The binder covered a mixed surface of its target, an HTH arsR-type domain-containing protein: a patch of strands, a neighbouring stretch of helices, and the loops around them. The binder was a 124-residue nanobody, numbered here sequentially along the chain and not by an antibody scheme.

Target sequence: MQYERIFKALSDKTRLRILYVLLKAGKALCICEIMDALQLAHYNISRHMKDLKVTGLVNEKRVGKFIFYALDDSGNRFIKDIIKAVDSIPGNDFRDDMGRLKKRLSLREDNKCVIGILKNGISK

Starting nanobody: QVQLVESGGGLVQAGGSLRLSCAASERTFSNYPVGWFRQAPGKEREFVAAITSILGRTDYADSVKGRFTISRDNNKNTISLQMNSLKPEDTAVYYCAALNFPIDRRYPEYYDHWGQGTQVTVSS

This is the structural model for those sequences.
Amino acid sequence: MQYERIFKALSDKTRLRILYVLLKAGKALCICEIMDALQLAHYNISRHMKDLKVTGLVNEKRVGKFIFYALDDSGNRFIKDIIKAVDSIPGNDFRDDMGRLKKRLSLREDNKCVIGILKNGISK
Amino acid sequence: QVQLVESGGGLVQAGGSLRLSCAASERTFSNYPVGWFRQAPGKEREFVAAITSILGRTDYADSVKGRFTISRDNNKNTISLQMNSLKPEDTAVYYCAALNFPIDRRYPEYYDHWGQGTQVTVSS
């Protein structure tokens, strides 16, 4: 484990927002859901997700045609302490992200991600 | 290979209490999100409760909320389900399960490791 890389990863607000929404959701999210929550483009989220994956803070799993991302729930004590630190950040900075995430998650069908970015707040 | 063993089931009068325990063969069990599920005769296996590994966040089925409490003891490598105010409709085989990747803790198809179950019978 390269501890300095973990702290470097945490020094970016977008990566903190990603970690925060994954943490508060308490479940894996697909990239489209993270994009809608943060209102950021695919390339932006994908780049930051790559950085988070290399540190071991985030894992991915392919399920069908979707790639899901989750916090590393493996119980590494250092990672757990880092996640506790992120959880302690006051929620007012992330309120809008969480509101949009909650709305996006309500659109899941049979517990699967809905394809595409919503237009006018409706995905079909 | 993770092996899960439930204990604490039995026969109890309505209004009574039972405490179920789930133990694992591997020391890394504390690193897994864990869920409790139950299955009554002729019914599908249903979600009862879950607890995360990192923050110990809990989730409960509406039918048991306020009566059941899930907790984790990382020192003993066990998960417990305290079941209070038991009703005849709580009669079922109770299973603990561990989740490697948390797509959704409420759905049994996402759980990777299962115990063999313990019978809970609530008499009127």
């Amino acid at each position: 484990m390269q501890y300095e890389r973990i702290f470097k990863a945490l020094s970016d607000k977008t990566r903190l927002r990603i970690l925060y929404v994954l943490l508060k959701a308490g479940k894996a999210l697909c990239i489209c859901e993270i994009m809608d929550a943060l209102q950021l483009a695919h390339y932006n989220i994908s780049r930051h997700m790559k950085d988070l994956k290399v540190t071991g803070l985030v894992n991915e799993k392919r399920v069908g045609k979707f790639i899901f991302y989750a916090l590393d729930d493996s119980g590494n004590r250092f990672i757990k302490d880092i996640i506790k630190a992120v959880d302690s950040i006051p929620g007012n900075d992330f309120r809008d992200d969480m509101g949009r995430l909650k709305k996006r998650l309500s659109l899941r069908e049979d517990n699967k991600c809905v394809i595409g970015i919503l237009k006018n707040g409706i995905s079909k | 290979q993770v092996q899960l063993v439930e204990s604490g089931g039995g026969l109890v009068q309505a209004g009574g209490s039972l405490r179920l325990s789930c133990a694992a063969s591997e020391r890394t069990f504390s690193n897994y999100p864990v869920g409790w599920f139950r299955q009554a005769p002729g019914k599908e296996r249903e979600f009862v409760a879950a607890i995360t590994s990192i923050l110990g966040r809990t989730d409960y089925a509406d039918s048991v909320k306020g009566r059941f409490t899930i907790s984790r003891d990382n020192n003993k490598n066990t998960i417990s389900l305290q079941m209070n105010s038991l009703k005849p409709e709580d009669t079922a085989v109770y299973y603990c399960a561990a989740l490697n990747f948390p797509i959704d803790r409420r759905y049994p198809e996402y759980y990777d490791h299962w115990g063999q179950g313990t019978q809970v019978t609530v008499s009127s």

All structures and binding effects were computed with a model, and none was measured.

At the start, the nanobody's CDR3 loop lay across the target's strands and reached the loops at G26 to A28 and at N111. CDR2 met the helical part, around target I83 and D87, and CDR1 rested on the target loop from D73 to G75. Each step mutated the baseline, meaning the best nanobody so far.

Step 1 was I103V, in CDR3, where the isoleucine lay against target strand residues V63 and F68. In a word, the prediction for I103V was worse. The variant could not be placed reliably on the target. Valine is one carbon smaller, so it may have covered this hydrophobic patch less well. The baseline stayed.

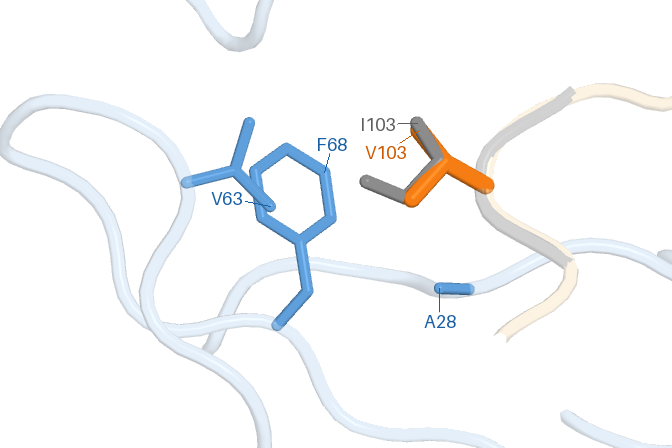
I103V beside target A28, V63 and F68, with the old side chain gray, the new one orange and target residues blue. The close-ups each come from a single predicted structure, whose polar contacts are dashed; the text follows the consensus of the predictions, so the two can differ.

Step 2 was F101D+P102L. Binder F101 nestled among target A28, N59, E60, K61, F68, Y69 and A70, while P102 touched A70 and shared a backbone hydrogen bond with A28. With F101D+P102L, the binder was predicted to grip the target worse, and the pair was dropped. No dependable pose emerged. Putting a small charged group in place of an enclosed ring was plausibly costly, though the leucine may have contributed.

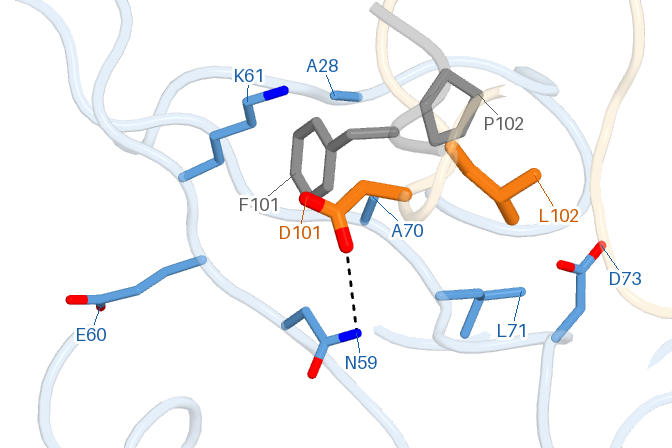
F101D+P102L with target A28, N59, E60, K61 and A70.

Step 3 was N31R+R105Q. In CDR1, N31 rested against target S74 and G75, and in CDR3, R105 hydrogen-bonded to the backbone of target G26. Binding-wise, the modelled variant was improved, and it became the baseline. Both new side chains only grazed those same partners, while binder I54 gained contact with target L71. A small resettling of the interface may have helped, but neither mutation could be credited alone.

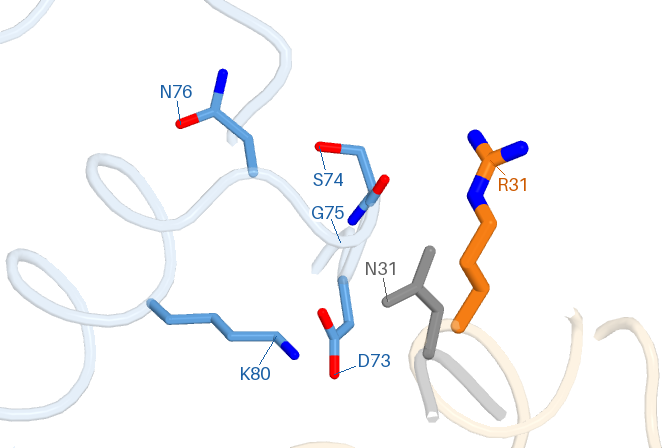
N31R near target D73, S74, G75 and K80.

Step 4 was L55Y, in CDR2, where the leucine sat against target helix residues L23, K84 and D87. Carrying L55Y, the binder was expected to attach far less firmly, so leucine stayed. The model found no convincing placement. Tyrosine's long, rigid ring and hydroxyl probably fitted poorly against the helices.

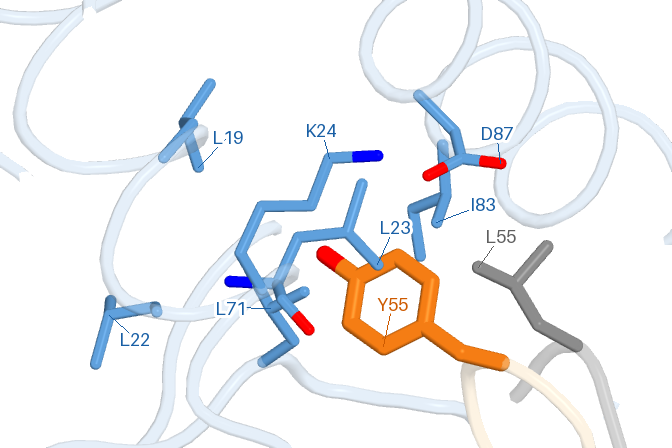
L55Y laid onto the earlier design's pose, near target L23, K24, I83 and D87.

Step 5 was F101G+P102L, replacing the ring that lay on the target's strands and the proline beside target A28 and A70. For this variant, predicted affinity declined steeply, and the baseline held. Its position on the target was uncertain. Glycine has no side chain to fill the ring's space and also loosens a loop. Since step 2 shared P102L, the larger loss here suggested that position 101 mattered in its own right.

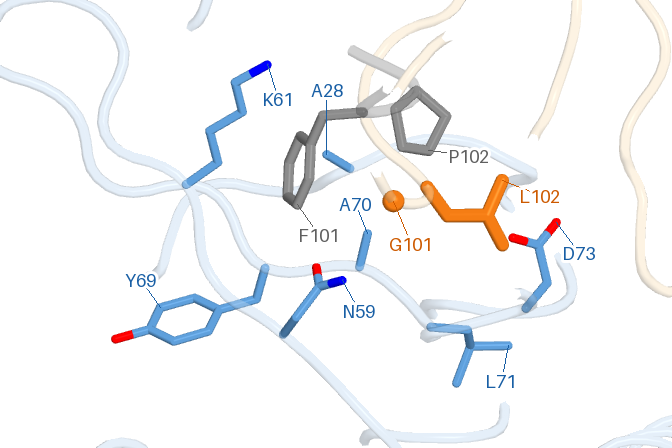
F101G+P102L with target A28, N59, K61, Y69 and A70.

Step 6 was I103F, at the isoleucine touching target V63 and F68. Summed up in a word, its computed binding was better, and it entered the baseline. The phenylalanine kept both contacts and reached target K61, while binder R57 picked up target L23. A broad ring can lie against both an aromatic neighbour and the hydrocarbon stem of a lysine, so fuller coverage was the likely gain, consistent with the loss on shrinking to valine.

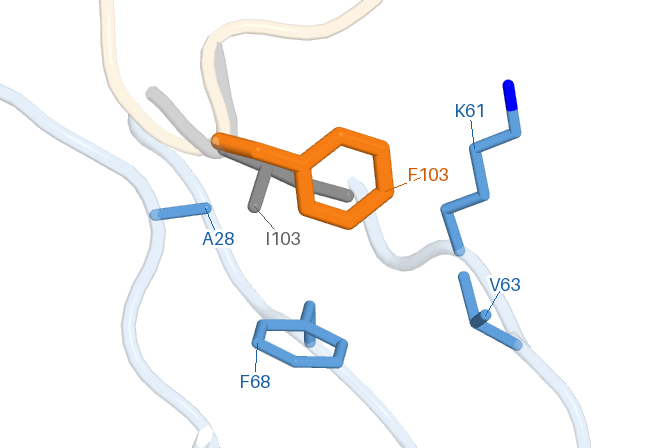
I103F with target A28, K61, V63 and F68.

Step 7 was R31N+P102R. Binder R31 touched target S74, and P102 still met A28 and A70. With both mutations, the modelled binder gripped the target worse, and neither was kept. N31 retained S74 and hydrogen-bonded to target K80. R102 kept the backbone bond, touched target G26, K27 and L71, and formed a salt bridge with D73. Elsewhere, the binder gained contacts with D73 and K80, but CDR2 lost hydrophobic ones with target L23, L71 and I83. Those losses may have outweighed the new polar bonds.

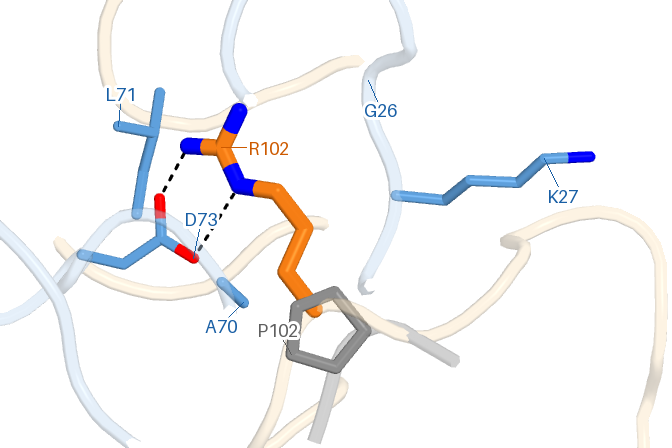
P102R among target G26, K27, A70, L71 and D73.

Step 8 was P102V+Y110W. Besides the proline next to target A28 and A70, it changed a CDR3 tyrosine that lay against target N111 and hydrogen-bonded to its side chain and backbone. In predicted binding, the variant was badly impaired, and it was discarded. There was no trustworthy pose to inspect. Tryptophan lacks tyrosine's hydroxyl and valine lacks proline's backbone constraint, so either could have been responsible.

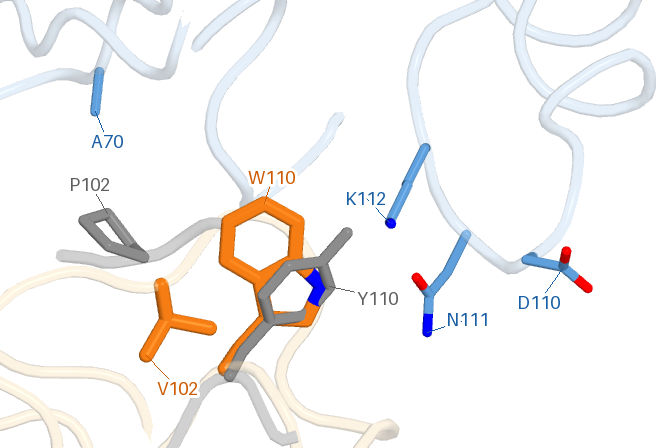
P102V+Y110W laid onto the earlier design's pose, with target A70, D110, N111 and K112.

Step 9 was P102R alone, again replacing the proline that touched target A70 and bonded to A28. Carrying it, the binder was predicted to attach less firmly, and proline remained. The arginine preserved the backbone bond, met target G26 and formed the salt bridge with D73. Other binder residues gained contacts with D73 and K80, but the A70 contact went, as did that between binder I54 and target L71. Charged groups must shed water to pair, and here the bridge perhaps failed to repay that cost along with proline's lost rigidity.

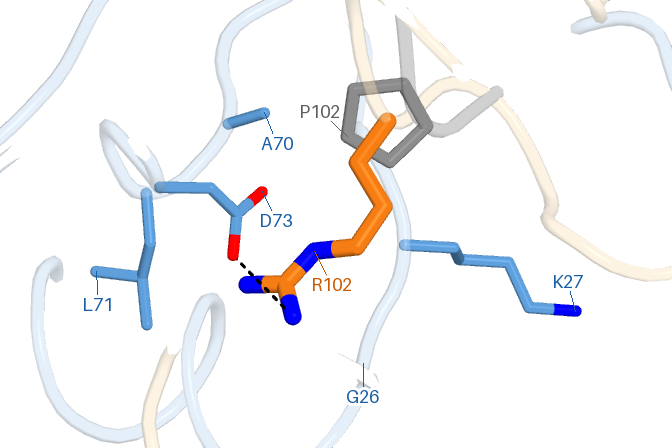
P102R with target G26, K27, A70, L71 and D73.

Step 10 was P102R+Q105L, changing the same proline beside target A28 and A70 together with a glutamine that only brushed target G26 and K27. For this variant, computed affinity improved, and both mutations joined the baseline. R102 touched K27, kept the A28 bond and bridged to D73, while L105 merely skimmed G26.

Only Q105L separated this design from step 9, so the leucine made the difference in this background. Its sparse contacts did not explain why, although an effect on the shape of CDR3 was possible.

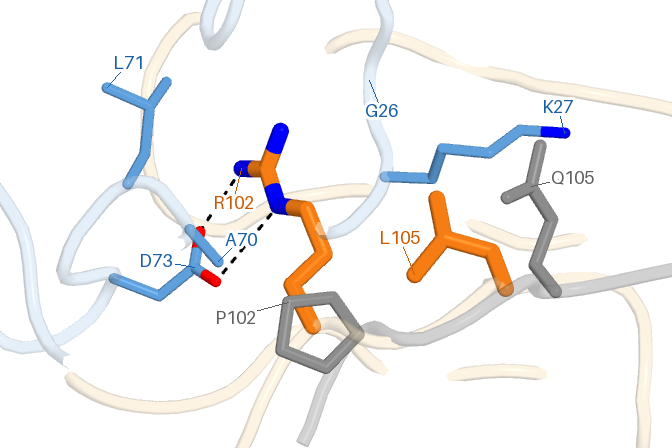
P102R+Q105L near target G26, K27, A70, L71 and D73.

Step 11 was L55P+F103A. Binder L55 now lay against target I83, K84 and D87, and F103 covered K61, V63 and F68 while bonding through its backbone to A28. The short verdict on predicted binding was far worse, and the baseline was unchanged. The model could not settle on a bound arrangement. Hydrophobic bulk had been cut from separate patches, and proline might also have distorted CDR2, so the blame could not be divided.

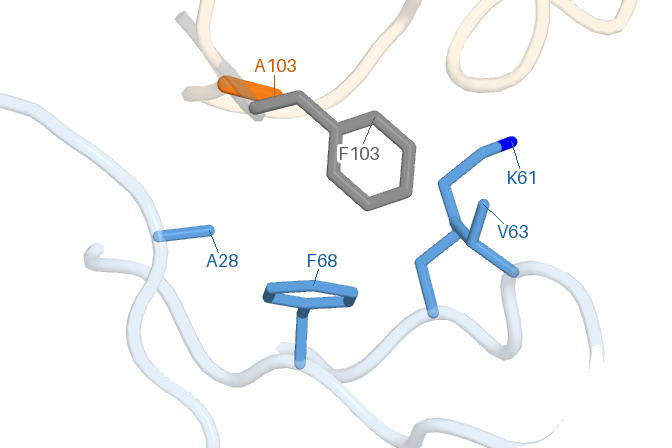
F103A beside target A28, K61, V63 and F68.

Step 12 was L105N, at the leucine in glancing contact with target G26. With L105N, the binder was expected to grip far worse, so leucine was retained. The asparagine made no lasting contact with the target, but so small a change in contacts hardly accounted for the drop. Leucine had now outperformed both glutamine and asparagine alongside R102, hinting that a nonpolar side chain here supported the loop's bound shape.

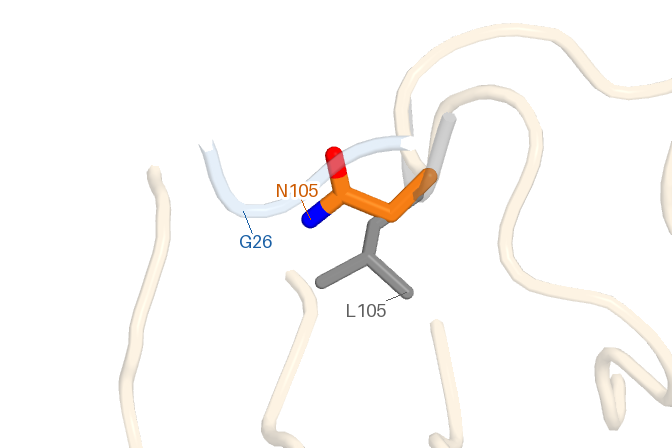
L105N next to target G26.

Step 13 was S53E+F103W. In CDR2, S53 hydrogen-bonded to the backbone of target D73, while F103 occupied the patch formed by target K61, V63 and F68. Binding-wise, the variant was severely impaired in the model, and it was set aside. Tryptophan kept the phenylalanine's contacts and also leaned on A28, whereas E53 lost the hydrogen bond and scarcely reached D73 and K80. An acid placed beside acidic D73 was the likelier culprit, though the larger ring was never tested alone.

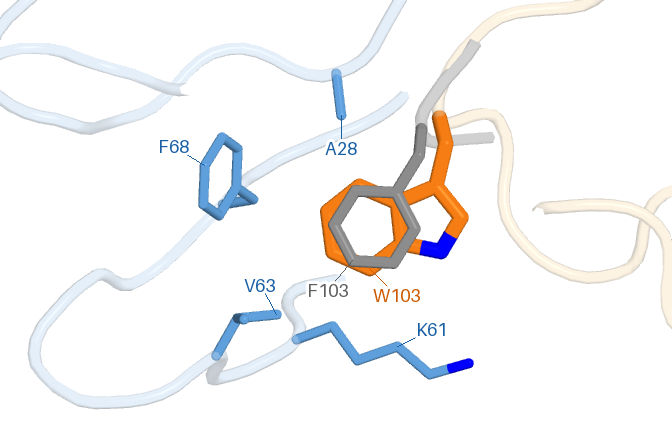
F103W with target A28, K61, V63 and F68.

Step 14 was F29L+G56D, in CDR1 and CDR2 respectively, where neither old residue held a persistent contact with the target. Carrying the pair, the binder was predicted to attach more firmly, and it became the baseline. The new residues did not engage the target either. However, binder R31 gained a hydrogen bond to the backbone of target S74, and S53 added a hydrogen bond and closer contact with D73, while L55 lost target I83. One or both mutations probably acted indirectly by adjusting the loops.

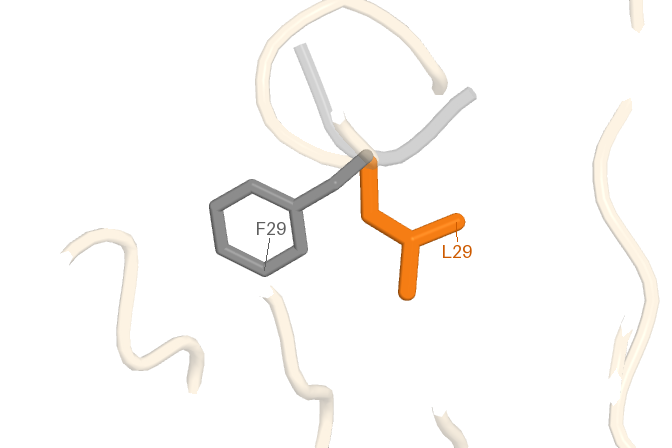
F29L, with no target residue close enough to be drawn.

Step 15 was S53T+F101L. Binder S53 was hydrogen-bonded to target D73 and, through its backbone, to K80, and F101 still sat between target A28 and the strands. For this variant, modelled affinity fell sharply, and it was not adopted. No reliable complex was obtained. Both swaps looked conservative, but threonine's extra methyl might have crowded D73, and leucine might have failed to replace a flat ring.

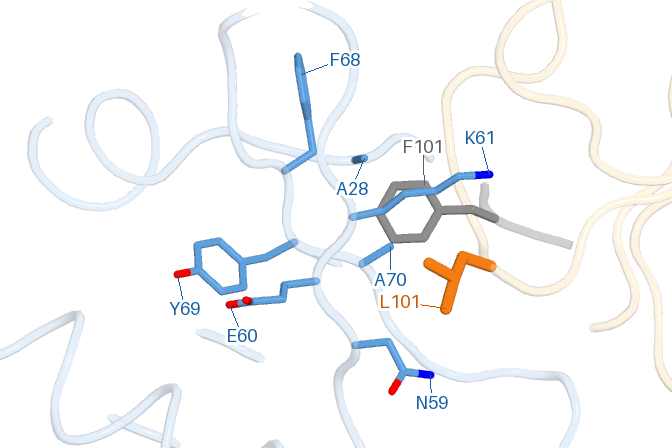
F101L among target A28, N59, E60, K61, F68, Y69 and A70.

Step 16 was P33K+S53K. Both old residues touched target D73, the proline from CDR1 and the serine from CDR2. Put briefly, the computed result was far worse, and the baseline stood. The variant's pose was too uncertain to read. Lysines could in principle pair with an aspartate, but two long, mutually repelling chains probably lacked room where compact residues had sat.

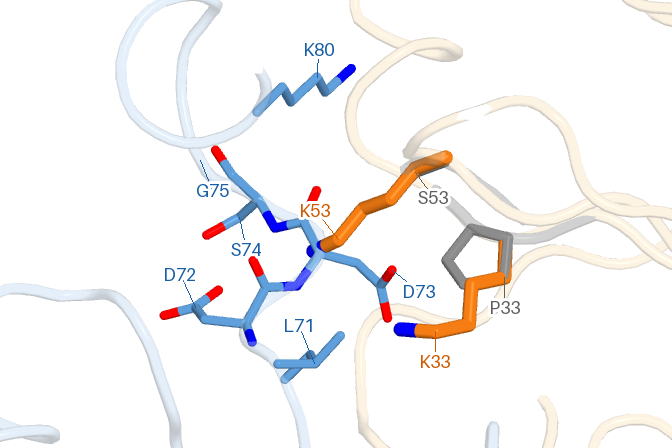
P33K+S53K laid onto the earlier design's pose, near target D72, D73, S74 and K80.

The best design overall was the one from step 14, carrying F29L+N31R+G56D+P102R+I103F+R105L relative to the start. It was predicted to bind far better than the starting nanobody, and its interface was modelled with confidence.

Final nanobody: QVQLVESGGGLVQAGGSLRLSCAASERTLSRYPVGWFRQAPGKEREFVAAITSILDRTDYADSVKGRFTISRDNNKNTISLQMNSLKPEDTAVYYCAALNFRFDLRYPEYYDHWGQGTQVTVSS

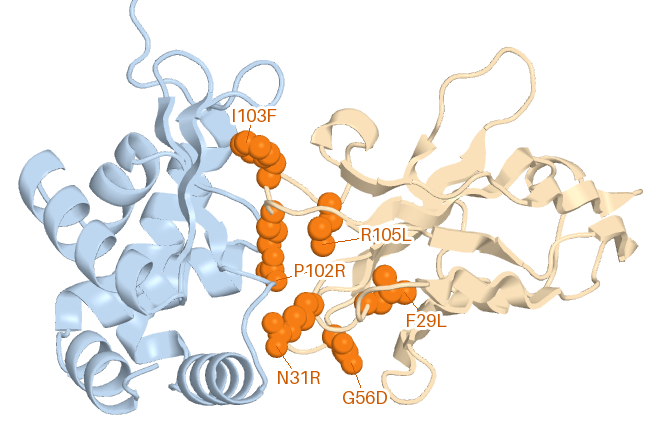
The whole final complex, with the target pale blue, the binder pale orange and side chains that differ from the start as orange spheres.

The predictions favored aromatic coverage of the target's strands, with phenylalanine at binder positions 101 and 103 and CDR3 backbone bonds to target A28. Against the helices, the best design kept aliphatic I54 and L55, with R57 paired to target D87. Around target D73, it kept compact P33 and a small hydrogen-bonding S53. Arginine at 102 reached D73 too, but came out ahead only alongside leucine at 105. Binder D104 paired with target K27, Y107 and Y110 met target N111, and loop mutations with little or no direct contact also helped.

The predictions disfavored a smaller side chain at 103, tyrosine at 55 and a polar amide in place of L105. They also went against every variant that replaced F101, enlarged S53, or changed P33 or Y110, although that evidence came only from paired mutations. A new salt bridge was not enough by itself to improve predicted binding.